Student: The target is a DUF982 domain-containing protein from Rhizobium, possibly just one domain of it: MFRYNSRDFQTVLLVFNGTTLKIRTLVDAAEALLSQWPDEDGEEYVVAVKKCLDAIMGVAPANQARQALVAAAKEAGMRVISLAHDAEAGLDHEQNAA

The starting binder is this nanobody: QVQLQESGGGLVQPGGSLRLSCAASGRTSSIKVMGWFRQAPGKGREFVASIIIVVSNIDYTDSVKGRFTISRDNAKNTMYLQMNNLKPEDTATYYCARISFYDLVSGDYGNAHWGQGTQVTVSS

Modelled complex:
Amino acid sequence: MFRYNSRDFQTVLLVFNGTTLKIRTLVDAAEALLSQWPDEDGEEYVVAVKKCLDAIMGVAPANQARQALVAAAKEAGMRVISLAHDAEAGLDHEQNAA
Amino acid sequence: QVQLQESGGGLVQPGGSLRLSCAASGRTSSIKVMGWFRQAPGKGREFVASIIIVVSNIDYTDSVKGRFTISRDNAKNTMYLQMNNLKPEDTATYYCARISFYDLVSGDYGNAHWGQGTQVTVSS
């Protein structure tokens, strides 16, 4: 059974083609990459799949997997919105601020 | 839709080898995770091996590690299971399946898409 610590993974929203993917956990990240990704032939995509799987197996930090997911999303042309629940003063929320 | 067809089963003596094939057809671009499963008489269907195709991430149940090898020919949309040093306890109907990553994590394969199965019998 996987051992998984969701406290280390801050939620990110990935937006493309009118669709928003809410990524709350490492497992959500892996599933999004494997089932819902718009462009699966990039270098960052492959790195992100690998990093997420390593983190789920407990052999790499969740933050590295999250960073790789964001890089893959940018490579695929997705808009990335970070939801930081304890440091919200304008940095990650600026994409949505009015 | 995806259609899966297993082949390569048969009768073999202990210590022998078989290679199972799972040919996929239909909407094969949707296949990201595949697995091999088996069901012995009177038992439930059990996980044998899986592959996450894009990164060739492979996992095996403990009882087959070192003896079984999963592989895939992407051009033919065919997954293989090379089974070496076969034992009587490997006797089962073997199924390939298209599964999700959530299925692997949960161990609940109720929503898997299954092939028809191929019989493997290991007996003297």

Where do they meet?

Tutor: On a helical face of the target, where hydrophobic V27, A30, L34, V49, L53 and I56 lie near acidic D28 and E31 and a loop containing E40. All structures here are computed, and each effect comes from comparing predicted interfaces, not from measurement. Numbering runs sequentially along each chain, without an antibody scheme. Each trial alters the binder and is compared with the reference, the best design so far.

Student: What does the trial V33->I/V55->L/N57->K/Y102->R do?

Tutor: The result is expected to be a stronger binder and becomes the reference. In CDR1, I33 settles against the target's L34, which valine only grazed. In CDR2, L55 reaches beyond V49 to K50 and L53, while K57 trades L53 for the target's F2. In CDR3, R102 gives up tyrosine's V27 contact but turns a hydrogen bond with D28 into a salt bridge and adds a backbone hydrogen bond with E31. Fuller packing and complementary charge may both help, though no substitution is isolated.

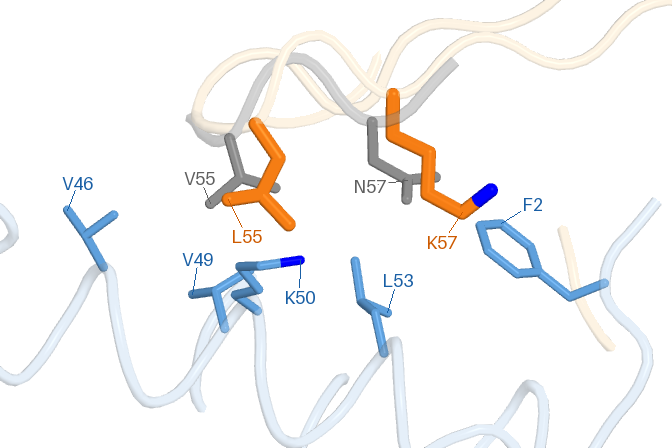
V55->L and N57->K near the target's F2, V49, K50 and L53, with old side chains gray, new ones orange and target residues blue. In every panel, a dashed line is a polar contact in that particular model; only those that persist from model to model count as bonds in the text.

Student: And K32->Y/I52->R/F101->M/Y109->T?

Tutor: This is expected to be a much weaker binder, and it has no reliable placement on the target. In the reference, the binder's K32 pairs with E40, I52 rests on L34 and L53, and F101 spans the hydrophobic patch, while Y109 makes no lasting contact. Losing a salt bridge and an aromatic ring while bringing charge onto leucines could all hurt.

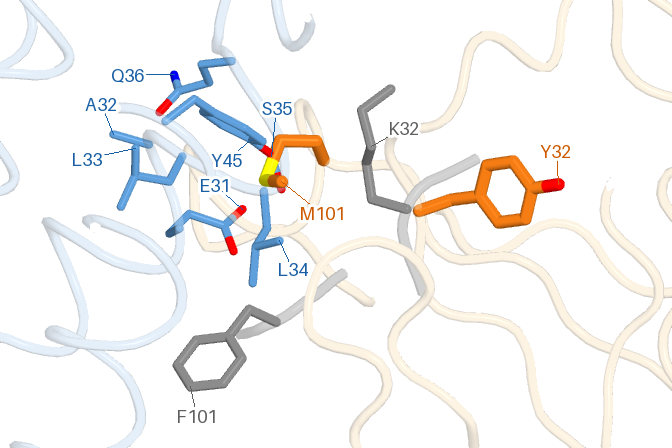
F101->M and K32->Y, overlaid on the reference pose, near the target's E31, L34, S35 and Y45.

Student: What about V54->P/K57->L/L104->V/V105->M?

Tutor: A much weaker binder is expected, with no dependable pose. The binder's V54 previously touched V49, K57 and L104 touched F2, and V105 touched Y4. Proline might distort CDR2, but the four effects cannot be separated.

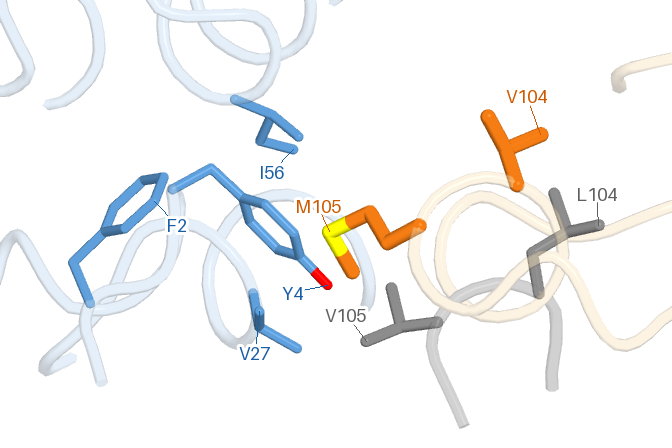
V105->M and L104->V with the target's F2, Y4, V27 and I56.

Student: How does L104->F fare alone, in CDR3?

Tutor: It is expected to be a far weaker binder. Leucine sat against the target's F2, whereas phenylalanine only brushes F2 and M57. The binder's I33 and I52 also lose L34, and F101 loses V27, suggesting that the ring shifts the whole fit.

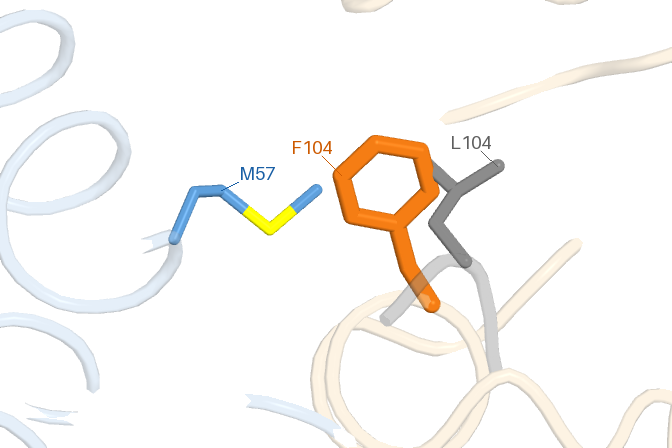
L104->F beside the target's M57, with the old binder overlaid on the new pose.

Student: And F101->L, in the same loop?

Tutor: That variant is expected to be a weaker binder. Leucine keeps the target's A30, L34 and L53 and the backbone bond with E31, but misses F2, V27 and I56. Although R102 picks up V27, I33 and I52 come off L34. Leucine seems too small to cover this patch.

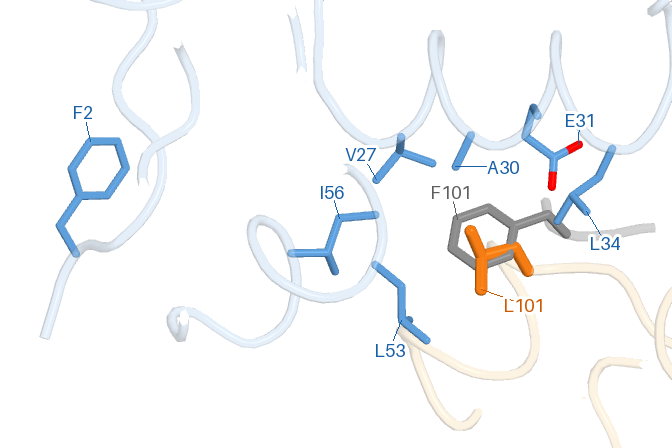
F101->L among the target's V27, A30, L34, L53 and I56.

Student: What happens with K32->Y/I33->L/S100->V/L104->V?

Tutor: The combination is expected to be a much weaker binder, and its position is uncertain. It removes the charge that paired with the target's E40 and reshapes side chains resting on L34 and F2. The binder's S100 only skimmed E31 and S35. No single cause can be identified.

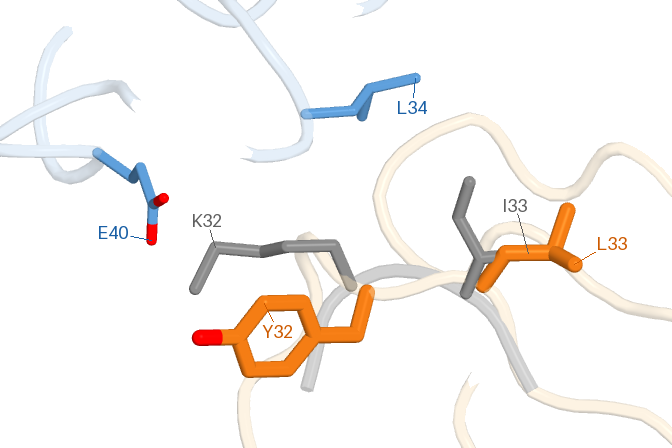
K32->Y and I33->L, overlaid on the reference pose, beside the target's L34 and E40.

Student: And V54->Y/L55->I/F101->L/L104->V?

Tutor: Here too a far weaker binder is expected, without a trustworthy pose. The CDR2 substitutions alter both residues lying on the target's V49, and those in CDR3 shrink side chains that touched F2. F101->L was unfavorable alone, but its share here is unknown.

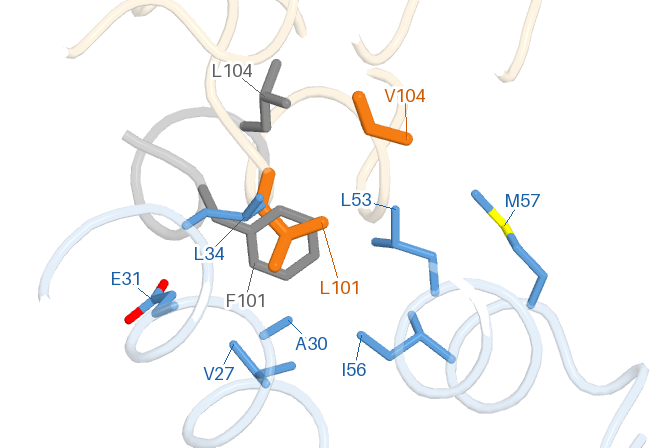
F101->L and L104->V near the target's V27, L34, L53, I56 and M57.

Student: What does I33->Y/R102->L/L104->W/V105->S give?

Tutor: It is expected to be a much weaker binder, and it docks differently. The binder's Y33 lies on the target's L53 and M57, where isoleucine lay on L34. The three new CDR3 residues make no lasting contact, so the D28 salt bridge and their predecessors' packing on E31, F2 and Y4 disappear.

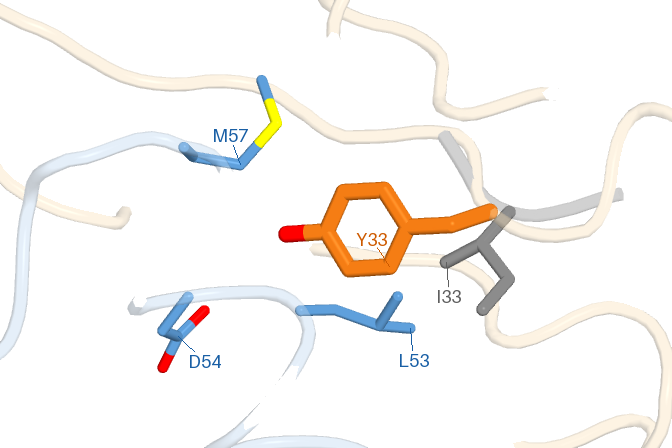
I33->Y near the target's L53, D54 and M57, with the old binder overlaid on the new pose.

Student: How about D59->Y, in CDR2?

Tutor: We should expect a far weaker binder. Aspartate hardly reached the target's M1 and F2, and tyrosine does pack against F2. But I33 and I52 lose L34, and F101 loses V27, as with L104->F. A gain at the edge apparently comes at the center's expense.

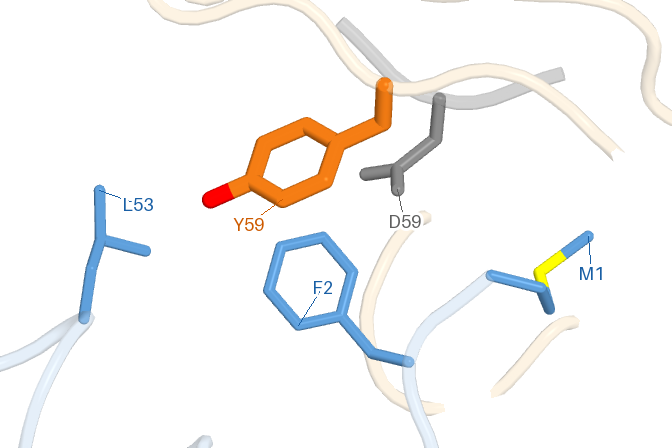
D59->Y with the target's M1, F2 and L53.

Student: And K32->R, in CDR1?

Tutor: This one is expected to be a stronger binder, and it becomes the reference. Arginine keeps lysine's contact with the target's L34 and its salt bridge with E40, and adds a hydrogen bond to the backbone of W37, although I52 loses L53. Its broad guanidinium group probably suits a loop offering both acidic side chains and backbone carbonyls.

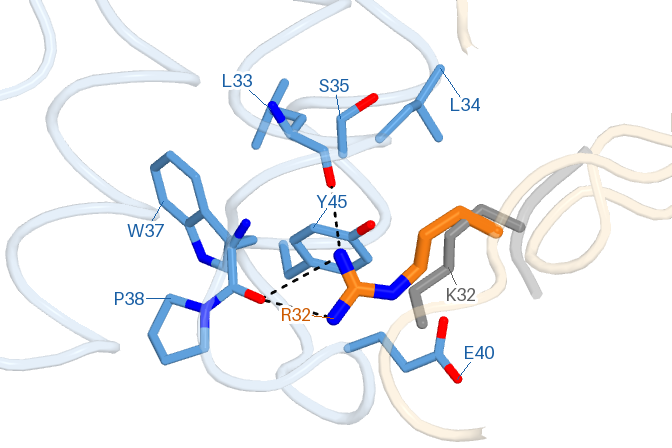
K32->R beside the target's L34, W37, P38 and E40.

Student: What does F101->H do?

Tutor: Histidine is expected to make it a much weaker binder. It still touches the target's A30, L34 and L53, but V27, I56 and the backbone bond with E31 are lost, and I52 leaves L34. A smaller, more polar ring seems poorly matched to this hydrophobic surface.

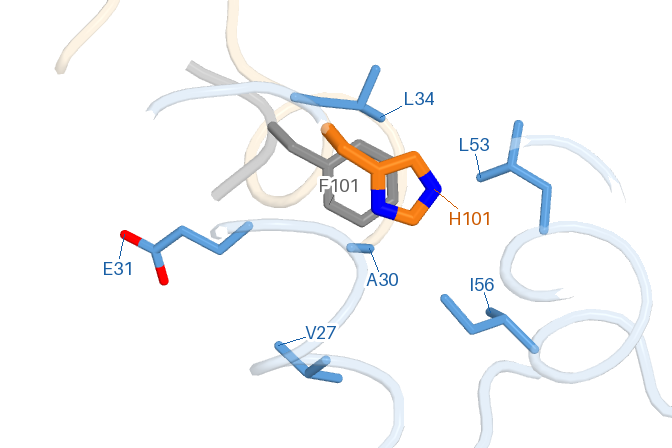
F101->H among the target's V27, A30, E31, L34, L53 and I56.

Student: And R32->D/L55->W/S100->H/R102->I?

Tutor: A far weaker binder is expected, with no settled pose. The substitutions remove the arginines that paired with the target's E40 and D28, and aspartate could repel the acidic loop. They also add bulk by V49 and K50, and by E31 and S35, so charge may be only part of the explanation.

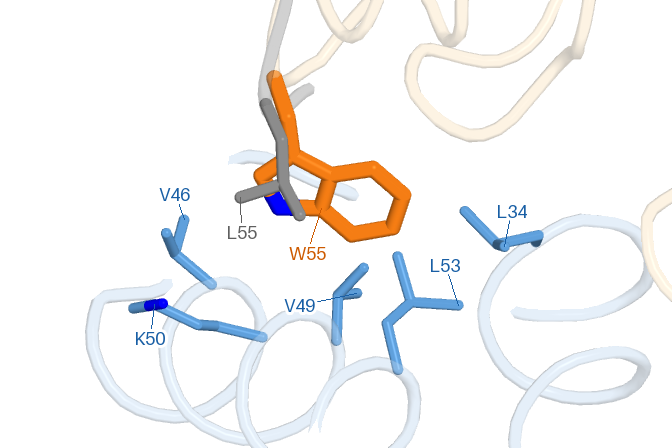
L55->W, overlaid on the reference pose, near the target's L34, V49, K50 and L53.

Student: What about L55->W by itself?

Tutor: It is expected to be a weaker binder. Leucine rested on the target's V49 and K50. Tryptophan leaves K50, spreads over L34, V49, C52, L53 and I56, and hydrogen bonds to the V49 backbone. Despite further gains at F2, Y4 and S35, the binder's F101 loses L53, V54 loses Y45, and R32 no longer packs against E40. The large ring may be displacing its neighbors.

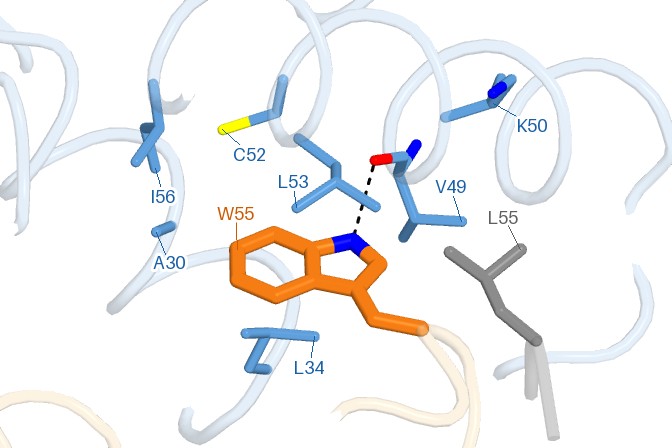
L55->W among the target's L34, V49, C52, L53 and I56.

Student: And F101->Y?

Tutor: With tyrosine, the design is expected to be a stronger binder and becomes the reference. The ring keeps the target's V27, A30, L34, L53 and I56, and a backbone hydrogen bond with S35 joins the one with E31. The binder's S29 now hydrogen bonds to D39, while R32 moves from E40 to a salt bridge with D41 and bonds to the P38 backbone. Preserved packing with better polar contacts may explain the gain, though the hydroxyl's own role is unclear.

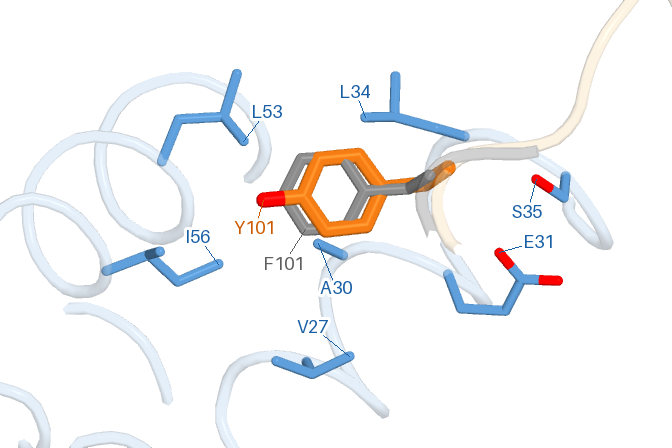
F101->Y among the target's V27, E31, L34, S35, L53 and I56.

Student: How does Y101->E turn out?

Tutor: It is expected to be a much weaker binder and cannot be placed with confidence. Glutamate replaces the ring covering the hydrophobic patch with a negative charge near the target's E31, and both changes are plausibly costly.

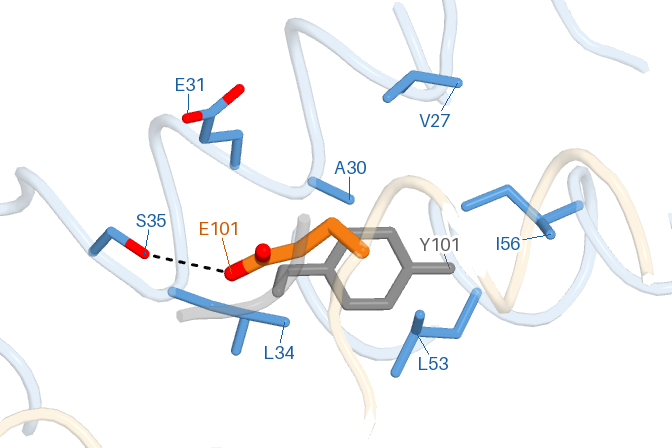
Y101->E with the target's V27, E31, L34, L53 and I56.

Student: And L55->V, restoring the starting residue?

Tutor: That is expected to be about as strong a binder, so the reference keeps leucine. Valine touches the target's V49 and K50 just as leucine does, and I52 regains L53. Either modest aliphatic side chain seems sufficient here.

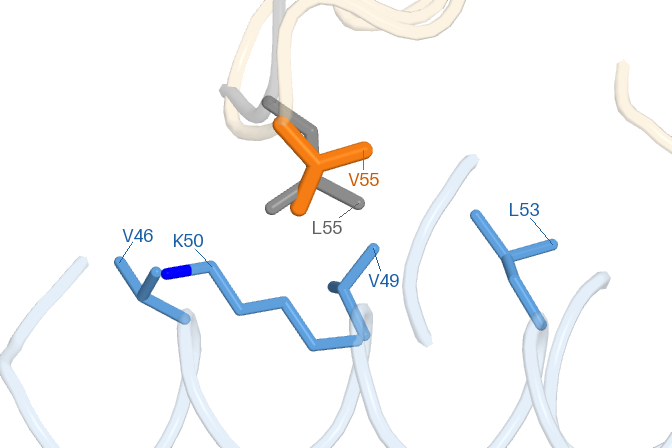
L55->V beside the target's V46, V49, K50 and L53.

Student: What about R32->K?

Tutor: Lysine is expected to give a weaker binder. It retains the target's L34 but loses arginine's salt bridge with D41 and its hydrogen bonds to Y45 and the P38 backbone. As the earlier reverse substitution suggested, positive charge alone does not seem to reproduce arginine's bonding.

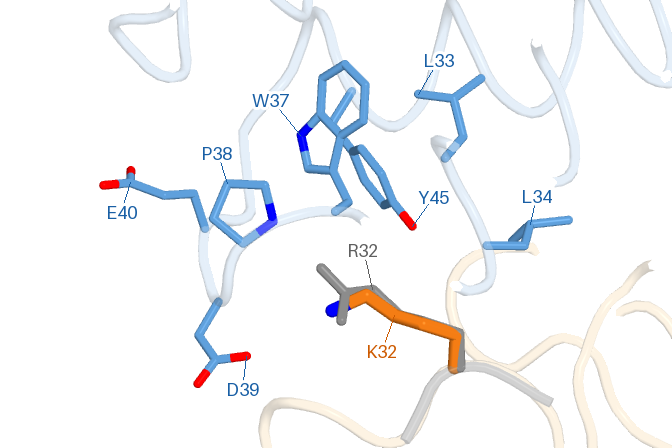
R32->K near the target's L34, P38, D39, E40 and Y45.

Student: And Y101->Q?

Tutor: A far weaker binder is expected, with no credible pose. Glutamine is neutral yet fares poorly, like glutamate. That points to loss of the ring over the target's L34, L53 and their neighbors as a problem regardless of charge.

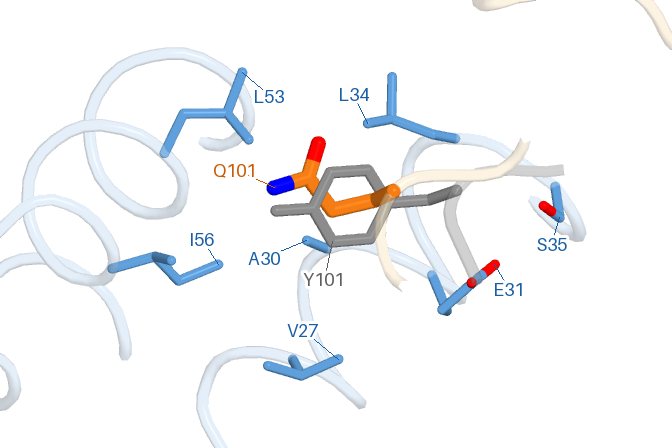
Y101->Q with the target's V27, A30, L34, L53 and I56.

Student: Which design is best overall?

Tutor: The one carrying K32->R/V33->I/V55->L/N57->K/F101->Y/Y102->R. It has a confidently predicted interface and is expected to be a much stronger binder than the start. Its sequence is: QVQLQESGGGLVQPGGSLRLSCAASGRTSSIRIMGWFRQAPGKGREFVASIIIVLSKIDYTDSVKGRFTISRDNAKNTMYLQMNNLKPEDTATYYCARISYRDLVSGDYGNAHWGQGTQVTVSS

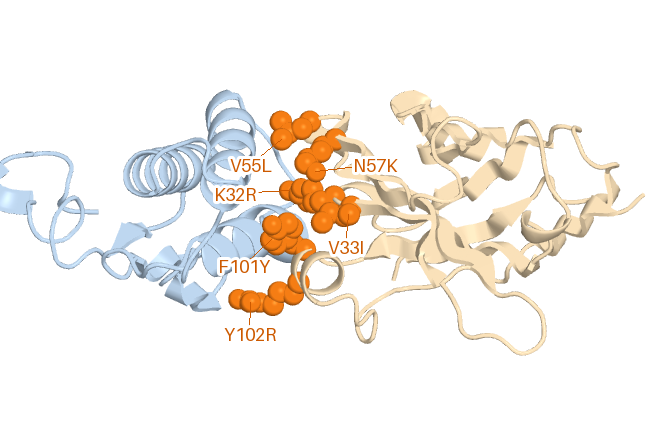
The final complex, with the target pale blue, the binder pale orange and side chains that differ from the start as orange spheres.

Student: So what does this target want from a binder?

Tutor: The predictions favor a large aromatic at binder position 101, with tyrosine ahead of phenylalanine, covering the target's V27, A30, L34, L53 and I56. Aliphatic residues surround it: I33 and I52 on L34, and V54 with leucine or valine at 55 around V49. Arginine is favored at 32, facing the acidic loop, where S29 also bonds to D39. R102 complements D28, although its benefit was never isolated.

The predictions disfavor smaller or strongly polar side chains at 101, tryptophan at 55, tyrosine at 59 and phenylalanine at 104. Extra bulk tends not to pay when it disturbs the central packing on the target's L34, V27 and L53.